How does an antibody grip a surface where greasy side chains lie among charges of both signs? That was the problem posed by a glutaredoxin family protein from Actinomycetota. Its strands offered leucine and phenylalanine beside lysine and glutamate, while a nearby helix displayed arginines. Covering the nonpolar groups meant approaching charged ones, which are costly to remove from water without a partner.

The target sequence was: MSLVLFSRPGCHLCDDARVILDRLGEPYEEVDITVDDALHAAYLERIPVVALDGKELFELFVDEPALRGRLDRVNRR

The starting antibody Fv was: VH: QVQLQESGAGLVKPSETLSLTCGVAGGSITGYPWSWIRQPPGKGLEWIGEIRRYALTNYNPSLKSRVTISVDTSKSQFSLKLSSVTAADTAVYYCARTLIKNSIDSGFGYWGQGTLVTVSS VL: DIQMTQSPSILSASVGDRVTITCRASQSINIDLAWYQQKPGKAPTLVIYDADRLHSGVPSRFSGTESGTEFTLTISSLQPDDFATYYCQQYVSHPWTFGQGTKLEIK

Modelled complex:
């Protein structure tokens, strides 16, 4: 299971997403989009983006109950 | 409970532009992808495209050169334009909203009733 | 594009039967699959999302399962209201694609 947060420094919405992810308690990787021009171009107007196993699930705002339900389903398998 | 209603001309001449509007009532337009989906008579469903927050669009590659989807949040409406139509574009056109707010993809929880558009040859 | 192949194309059954409709994806779609019911002259309505989650208001006789790239919709005891056309749809990658449909008819 690979949970990823695409973000950048100084992003308040990304701070909110980080709080949700931390509360869920699942390990995740945080990817700073400013370190790569391709990442910056792909994500600049969409961050925070939360992805699970390479599929983007949420952009801008994270629905915590929906993400928890998805993680519980994956963990049950 | 959100309700969606398609409107527009039901008859379009070949080579002209098909134009439809989806009115949204009973809920917020923001935070969801809004899609157009079509179904030729007696046939299956084809996703046309979507519009998201900040007017970000994704179109089916099979139609991309001919499709424009736009939104007017002040009127709670979004629209479809399909240019250079042929008889193959005759279908029932549906507008639809995804189930889960802020989810990029989550299945279509809400559909309009559909409107038949006939392209006369 | 991800192709979704349904089987059978037409299924004849009687009230009370247990019926199963199958949808196969041309590549992995994880659990990102929905089932829709459509009656003549009406829009599709959501039955199942995320492969096995029942949409609000859908009777518990409907269920979904998956194994690899094969997904099933099961109706445990068919009711008169269940005769309709059923479509699967993947939402793992654009373009979103639907199966060709399965018409469930009275035997």
């Amino acid at each position: 299971m690979s949970l990823v947060l695409f973000s950048r420094p100084g992003c308040h919405l990304c701070d909110d997403a980080r709080v949700i992810l931390d509360r869920l308690g699942e390990p995740y990787e945080e990817v700073d989009i400013t370190v790569d021009d391709a990442l910056h171009a792909a994500y600049l107007e969409r961050i925070p983006v939360v992805a699970l196993d390479g599929k983007e699930l949420f952009e801008l705002f994270v629905d915590e109950p929906a993400l928890r339900g998805r993680l519980d389903r994956v963990n049950r398998r | 409970q959100v309700q969606l209603q398609e409107s527009g001309a039901g008859l379009v001449k070949p080579s002209e532009t098909l134009s439809l509007t989806c009115g949204v009532a009973g809920g917020s337009i923001t935070g969801y992808p809004w899609s157009w989906i079509r179904q030729p008579p007696g046939k299956g469903l084809e996703w046309i495209g979507e519009i998201r927050r900040y007017a970000l669009t994704n179109y089916n590659p099979s139609l991309k050169s001919r499709v424009t989807i736009s939104v007017d949040t002040s009127k709670s409406q979004f629209s479809l334009k399909l240019s250079s139509v042929t008889a193959a574009d005759t279908a029932v056109y549906y507008c639809a909203r995804t189930l889960i707010k802020n989810s990029i993809d989550s299945g279509f929880g809400y559909w309009g009733q559909g409107t038949l558009v006939t392209v006369s040859s | 594009d991800i192709q979704m192949t349904q089987s059978p194309s037409i299924l004849s059954a009687s009230v009370g039967d247990r019926v199963t409709i199958t949808c196969r994806a041309s590549q992995s779609i994880n659990i990102d699959l929905a089932w829709y019911q459509q009656k003549p002259g009406k829009a599709p309505t959501l039955v199942i999302y995320d492969a096995d989650r029942l949409h609000s208001g859908v009777p518990s006789r409907f269920s979904g399962t998956e194994s690899g790239t094969e997904f099933t919709l099961t109706i445990s005891s068919l009711q008169p209201d269940d005769f309709a056309t059923y479509y699967c749809q993947q939402y793992v990658s654009h373009p979103w694609t639907f199966g060709q449909g399965t018409k469930l008819e009275i035997k």

All structures here were computed, and every effect on binding is a prediction that no experiment has checked. Binder residues carry the prefix VH or VL and are numbered sequentially along each chain; residues without a prefix belong to the target. Each candidate was built on the best design so far, called the template, and compared with it.

## Candidate 1: VL D32S

The substitution VL D32S, in CDR-L1, came out level in the prediction. The aspartate had rested against target K55 and formed salt bridges with K55 and R70, whereas serine offered only a hydrogen bond to R70. Perhaps the ion pairs earned little more than the cost of desolvating the carboxylate. The template kept its aspartate.

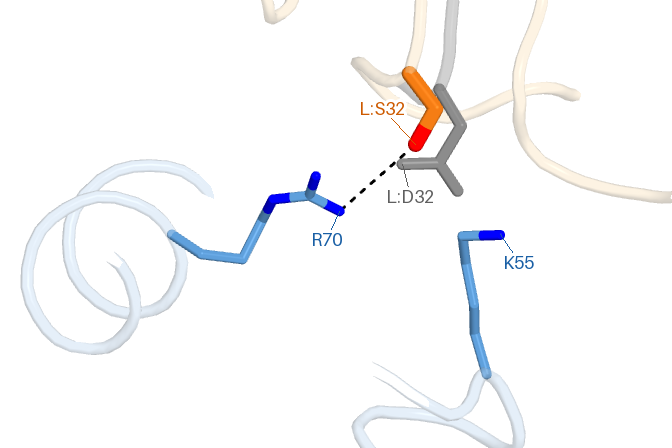
VL D32S is shown with the old side chain in gray, the new one in orange, and target K55 and R70 in blue. The close-ups each come from a single predicted structure, whose polar contacts are dashed; the discussion ignores those that don't recur across predictions.

## Candidate 2: VL R53I

In CDR-L2, VL R53I ranked about the same as the template and was not kept. The arginine had sat near the like charges of target R73 and R76, and isoleucine lay against R73 instead. Removing an apparent repulsion brought no clear gain, possibly because water already screened these flexible side chains.

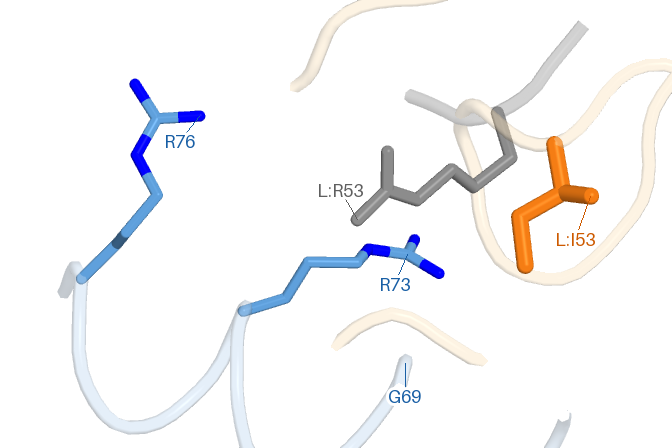
VL R53I appears with target G69, R73 and R76.

## Candidate 3: VH R53L

VH R53L, in CDR-H2, left the predicted stability of the complex essentially unchanged. Arginine had leaned on target L60 and F61, and leucine retained the contact with L60. An arginine can pack through its hydrocarbon stem, which may be why a nonpolar residue could stand in for it. The template stayed as it was.

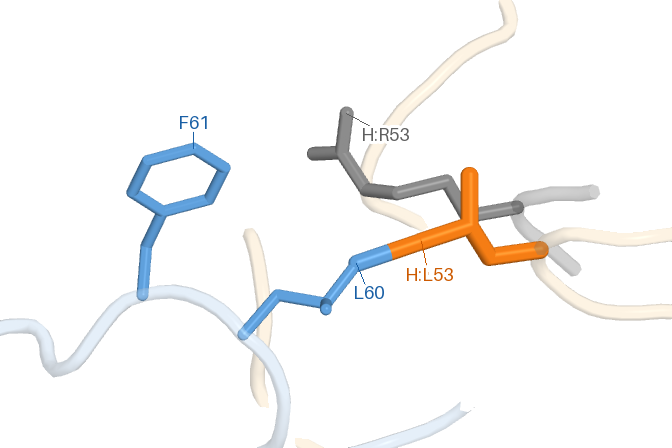
VH R53L is drawn beside target L60 and F61.

## Candidate 4: VH I104E

The CDR-H3 substitution VH I104E ranked worse and was dropped. Isoleucine had lain along target E56, L57, F58 and E59, with a hydrogen bond between its backbone and that of L57. The glutamate variant could not be placed reliably, so its contacts were unknown. A carboxylate was probably ill suited to a nonpolar patch flanked by acids.

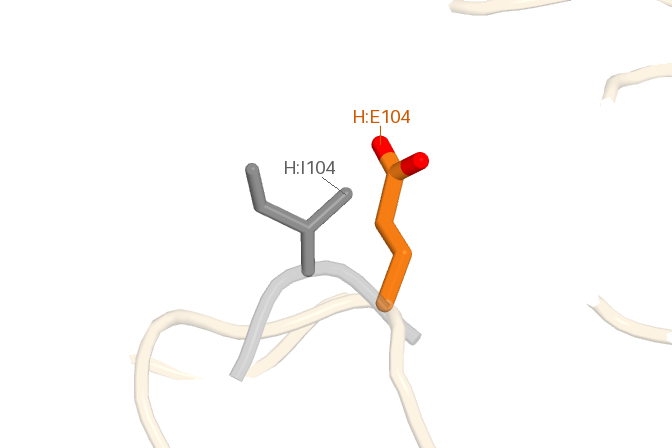
VH I104E is shown with the old binder overlaid on the new pose and no target residue near enough to draw.

## Candidate 5: VH L56R

Back in CDR-H2, VH L56R was predicted to stabilize the complex. Leucine had only grazed target R46, while arginine reached E59 and formed a salt bridge. It also brought a positive charge close to R46, but attraction to the acidic strand residue apparently outweighed that cost. This candidate became the template.

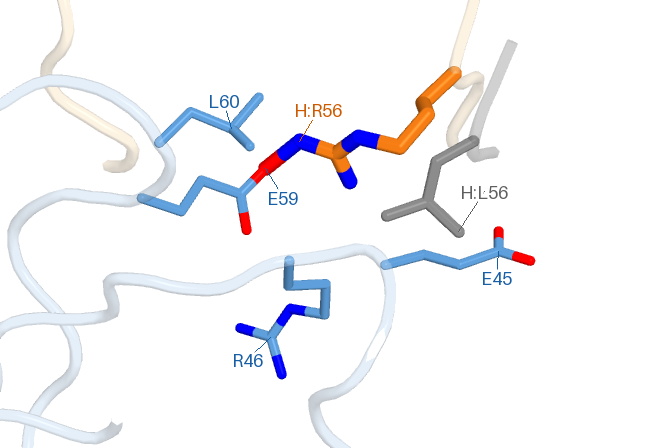
VH L56R appears among target E45, R46, E59 and L60.

## Candidate 6: VH Y54R

With VH Y54R, in the same loop, the ranking hardly moved. Tyrosine had packed against target L60. Arginine lay against E45 instead, making a salt bridge and a hydrogen bond to its backbone. Trading nonpolar contact for polar contact seemed an even exchange, and the template kept tyrosine.

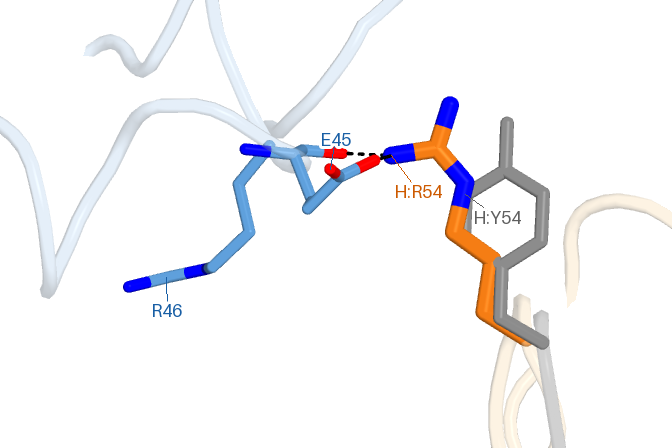
VH Y54R is shown with target E45 and R46, the old binder superimposed on the new pose.

## Candidate 7: VH R52K

The conservative CDR-H2 substitution VH R52K came out neither ahead nor behind in the prediction. Arginine's salt bridge to target E59 gave way to a glancing contact. That bridge may have been dispensable because lysine preserved the charge and VH R56 was also available to E59. The substitution was not carried forward.

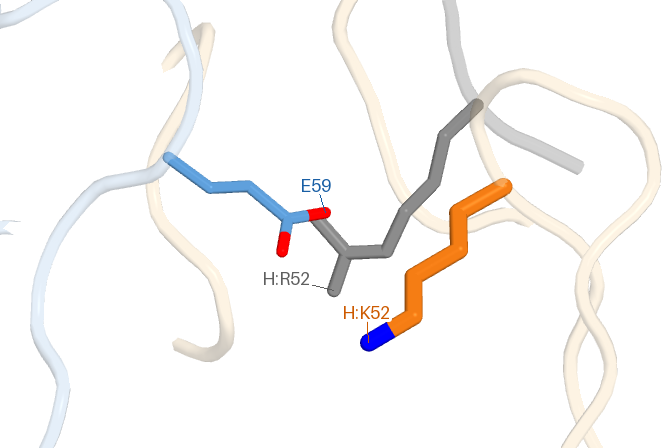
VH R52K is drawn with target E59.

## Candidate 8: VH R56K

VH R56K ranked alongside the template, which was retained. Lysine held no persistent contact, giving up both the bridge to target E59 and the close approach to R46. Packing of VH R53 on F61 and of VH Y54 on L60 also disappeared. The contacts did not readily explain the tie, though positive charge here may have mattered more than a particular bridge.

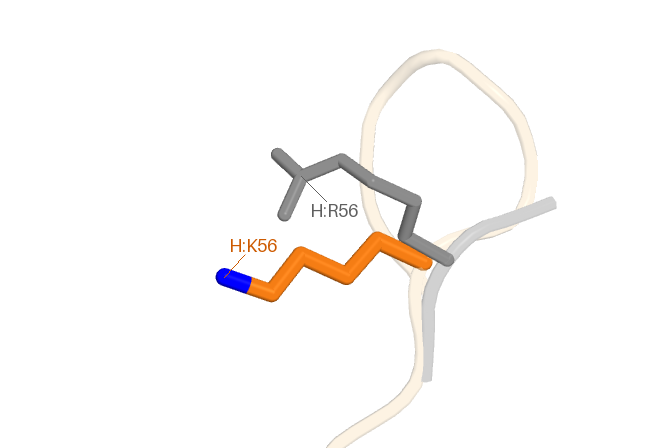
VH R56K is shown with the old binder laid over the new pose; no target residue lies within drawing range.

## Candidate 9: VH R56Q and VH S103D

Together, VH R56Q in CDR-H2 and VH S103D in CDR-H3 came out behind in the prediction and were discarded. Arginine had paired with target E59 and serine had touched F58, but the variant gave no trustworthy pose for comparison. Removing a positive charge and adding a negative one near E59 could each have hurt, and their effects could not be separated.

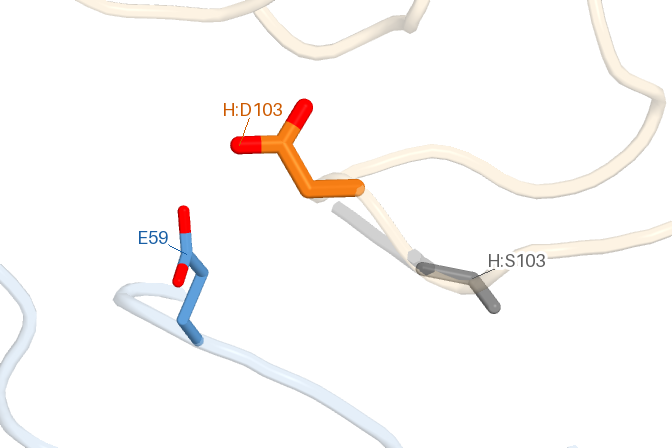
VH S103D appears with target E59, the old binder overlaid on the new pose.

## Candidate 10: VH N102R

VH N102R, in CDR-H3, was predicted to destabilize the complex. Asparagine had rested on target F61, and with arginine the binding geometry became uncertain. The longer, charged side chain may have been hard to accommodate, although no dependable contacts showed this. Asparagine stayed.

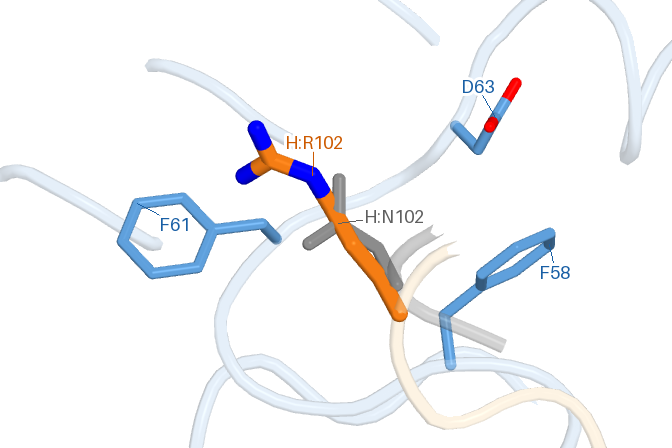
VH N102R is drawn with target F58, F61 and D63.

## Candidate 11: VH K101V

One position earlier in CDR-H3, VH K101V came out far ahead in the prediction and became the template. Lysine had only brushed target F58 and D63, and valine made no lasting contact of its own.

The binder, however, shifted on the target. VH S103 now packed against D63 and hydrogen-bonded to it, and VH I104 gained contact with R70. Meanwhile VH R53 left L60 and F61, and VH N102 left F61. The benefit therefore seemed indirect: valine, branched close to the backbone, may have favored a loop shape that seated its neighbors better.

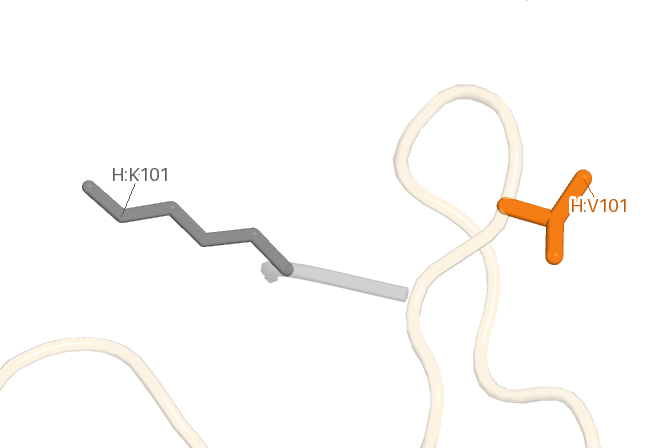
VH K101V is shown with the old binder superimposed on the new pose and no target residue close enough to include.

## Candidate 12: VH R56N and VL R53Q

Combining VH R56N with VL R53Q gave a candidate that ranked worse, so neither was kept. VH R56 had packed against target R46 and bridged to E59, and asparagine scarcely reached either. VL Q53 removed a like charge near R73 but made little contact, and the backbone hydrogen bond from VH D105 to K55 was lost. Since removing the VL arginine had earlier been neutral, suspicion fell on the VH substitution, though this pair could not prove it.

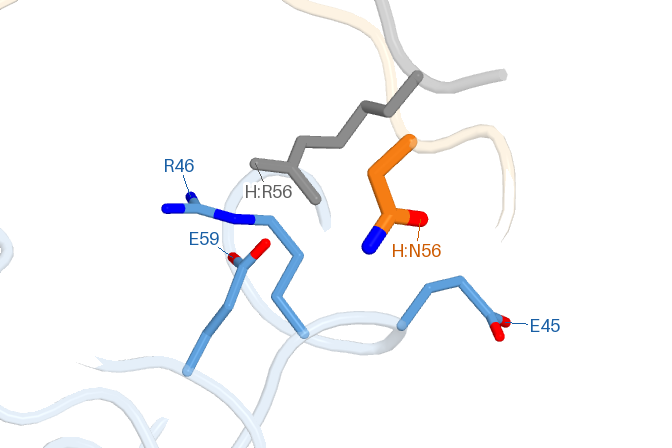
VH R56N appears with target E45, R46 and E59.

## Candidate 13: VH Y54G and VH D105E

Pairing VH Y54G in CDR-H2 with VH D105E in CDR-H3 ranked better, and both entered the template. Glycine gave up tyrosine's contact with target L60, while glutamate preserved the backbone hydrogen bond to K55. The visible gain lay elsewhere, in a new salt bridge from VH R53 to E59. Glycine's flexibility might have let its neighbor turn toward that acid, but neither substitution was tested alone, so the credit belonged to the pair.

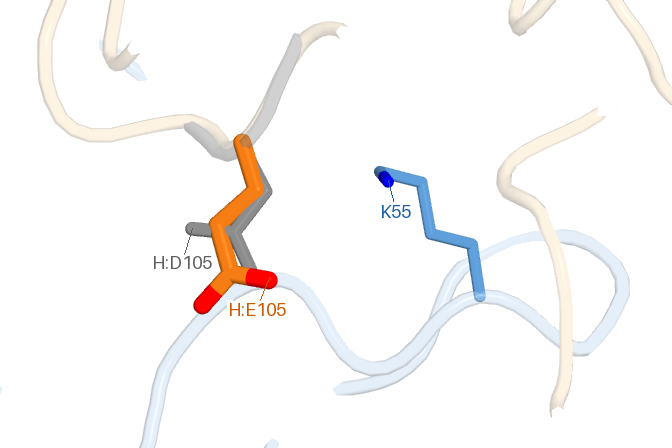
VH D105E is drawn beside target K55.

## Candidate 14: VH R56E and VL I31Q

VH R56E, accompanied by VL I31Q in CDR-L1, fell far behind in the prediction. Glutamate formed a salt bridge with target R46 but sat near the like charge of E59, arginine's former partner. VL I31 had packed on R70 and R73; glutamine kept only R73, adding a hydrogen bond, while VL D52 lost its bridge to that residue. The large penalty may have reflected disturbance at both strand and helix. The template was unchanged.

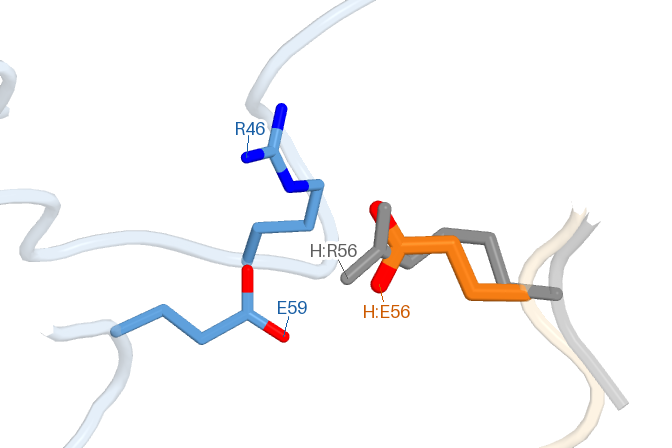
VH R56E is shown with target R46 and E59.

## Candidate 15: VL N30Y

In CDR-L1, VL N30Y was predicted to destabilize the complex and was set aside. Asparagine had hydrogen-bonded to target D53 and R77, whereas tyrosine lay against V74 and R77. The bridge from VH R53 to E59 also vanished. The ring's packing apparently did not repay the loss of well-matched polar contacts.

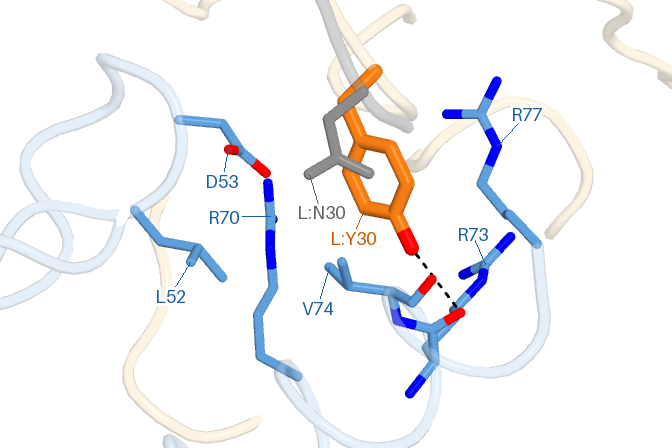
VL N30Y appears among target L52, D53, R70, R73, V74 and R77.

## Candidate 16: VH R56D

On its own, VH R56D ranked worse, and arginine remained. The short aspartate found no stable partner, losing the packing on target R46 and the bridge to E59, and VH R53 lost its own bridge to E59. This single substitution supported the inference that the position preferred a positive charge.

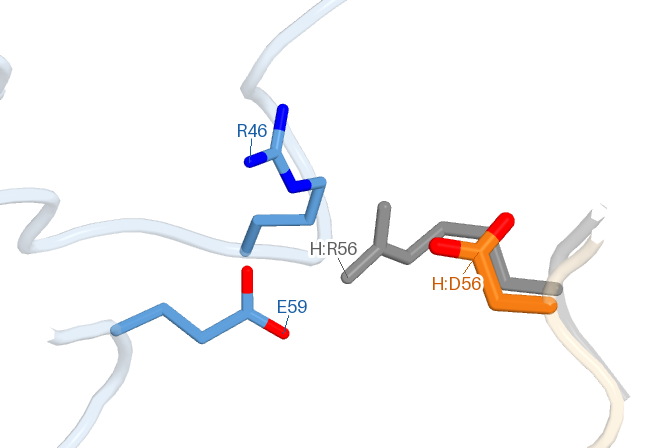
VH R56D is drawn with target R46 and E59.

## Candidate 17: VH R56L and VL Y91D

VH R56L together with VL Y91D, in CDR-L3, came out behind in the prediction. Leucine still touched target R46 but could not pair with E59. VL D91 kept the backbone hydrogen bond to K55 and added a salt bridge, and VH S103 gained contact with F58. The result fitted the earlier preference for arginine over leucine, although replacing the tyrosine may have carried its own cost. Neither substitution was kept.

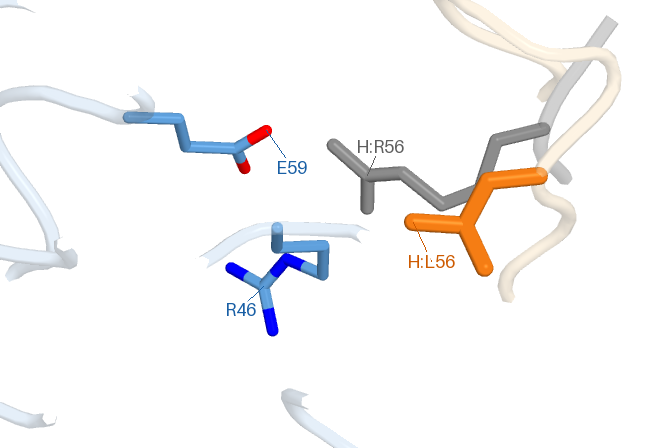
VH R56L appears beside target R46 and E59.

## The final design

Candidate 13 was the best overall. It carried VH Y54G, VH L56R, VH K101V and VH D105E, ranked far better than the start, and had a confidently predicted interface.

Its sequence was: VH: QVQLQESGAGLVKPSETLSLTCGVAGGSITGYPWSWIRQPPGKGLEWIGEIRRGARTNYNPSLKSRVTISVDTSKSQFSLKLSSVTAADTAVYYCARTLIVNSIESGFGYWGQGTLVTVSS VL: DIQMTQSPSILSASVGDRVTITCRASQSINIDLAWYQQKPGKAPTLVIYDADRLHSGVPSRFSGTESGTEFTLTISSLQPDDFATYYCQQYVSHPWTFGQGTKLEIK

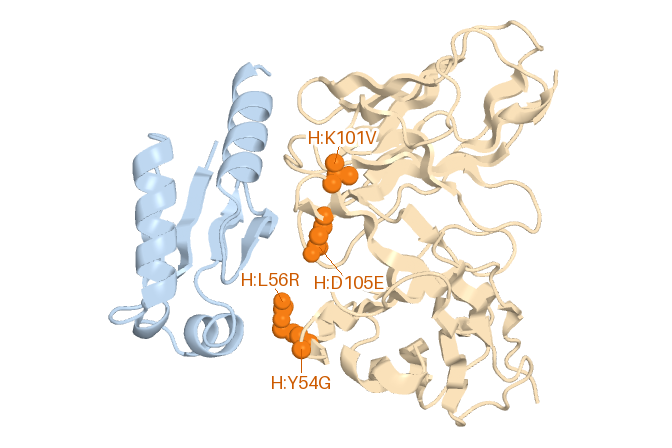
The whole final complex is shown with the target in pale blue, the binder in pale orange, and side chains that differ from the start as orange spheres.

## What this target wanted from a binder

The predictions favored a nonpolar contact flanked by matched charges. In CDR-H3, VH I104 supplied the hydrophobic side chain against target L57, F58 and R70, and the small, polar VH S103 hydrogen-bonded to D63. Valine was strongly preferred to lysine at VH 101, apparently for its effect on the loop. In CDR-H2, VH R53 and VH R56 faced E59, and lysine had also served at VH 56. VH G54 and VH E105 were favored as a pair.

On the other side, VL D32, VL D52 and the framework residue VL E66 met target K55, R70, R73 and R77, although serine was tolerated at VL 32. VL I31 packed on the helix arginines, VH E105 and VL Y91 held K55 through backbone hydrogen bonds, and VL 30 did better with a small amide than with an aromatic ring.

The predictions argued against an acid at VH 104 or VH 56, arginine at VH 102 and tyrosine at VL 30. An extra salt bridge did not guarantee a better rank. The favored designs kept positive charge near E59, a hydrophobic side chain over L57 and F58, and a hydrogen-bonding partner for D53 and R77.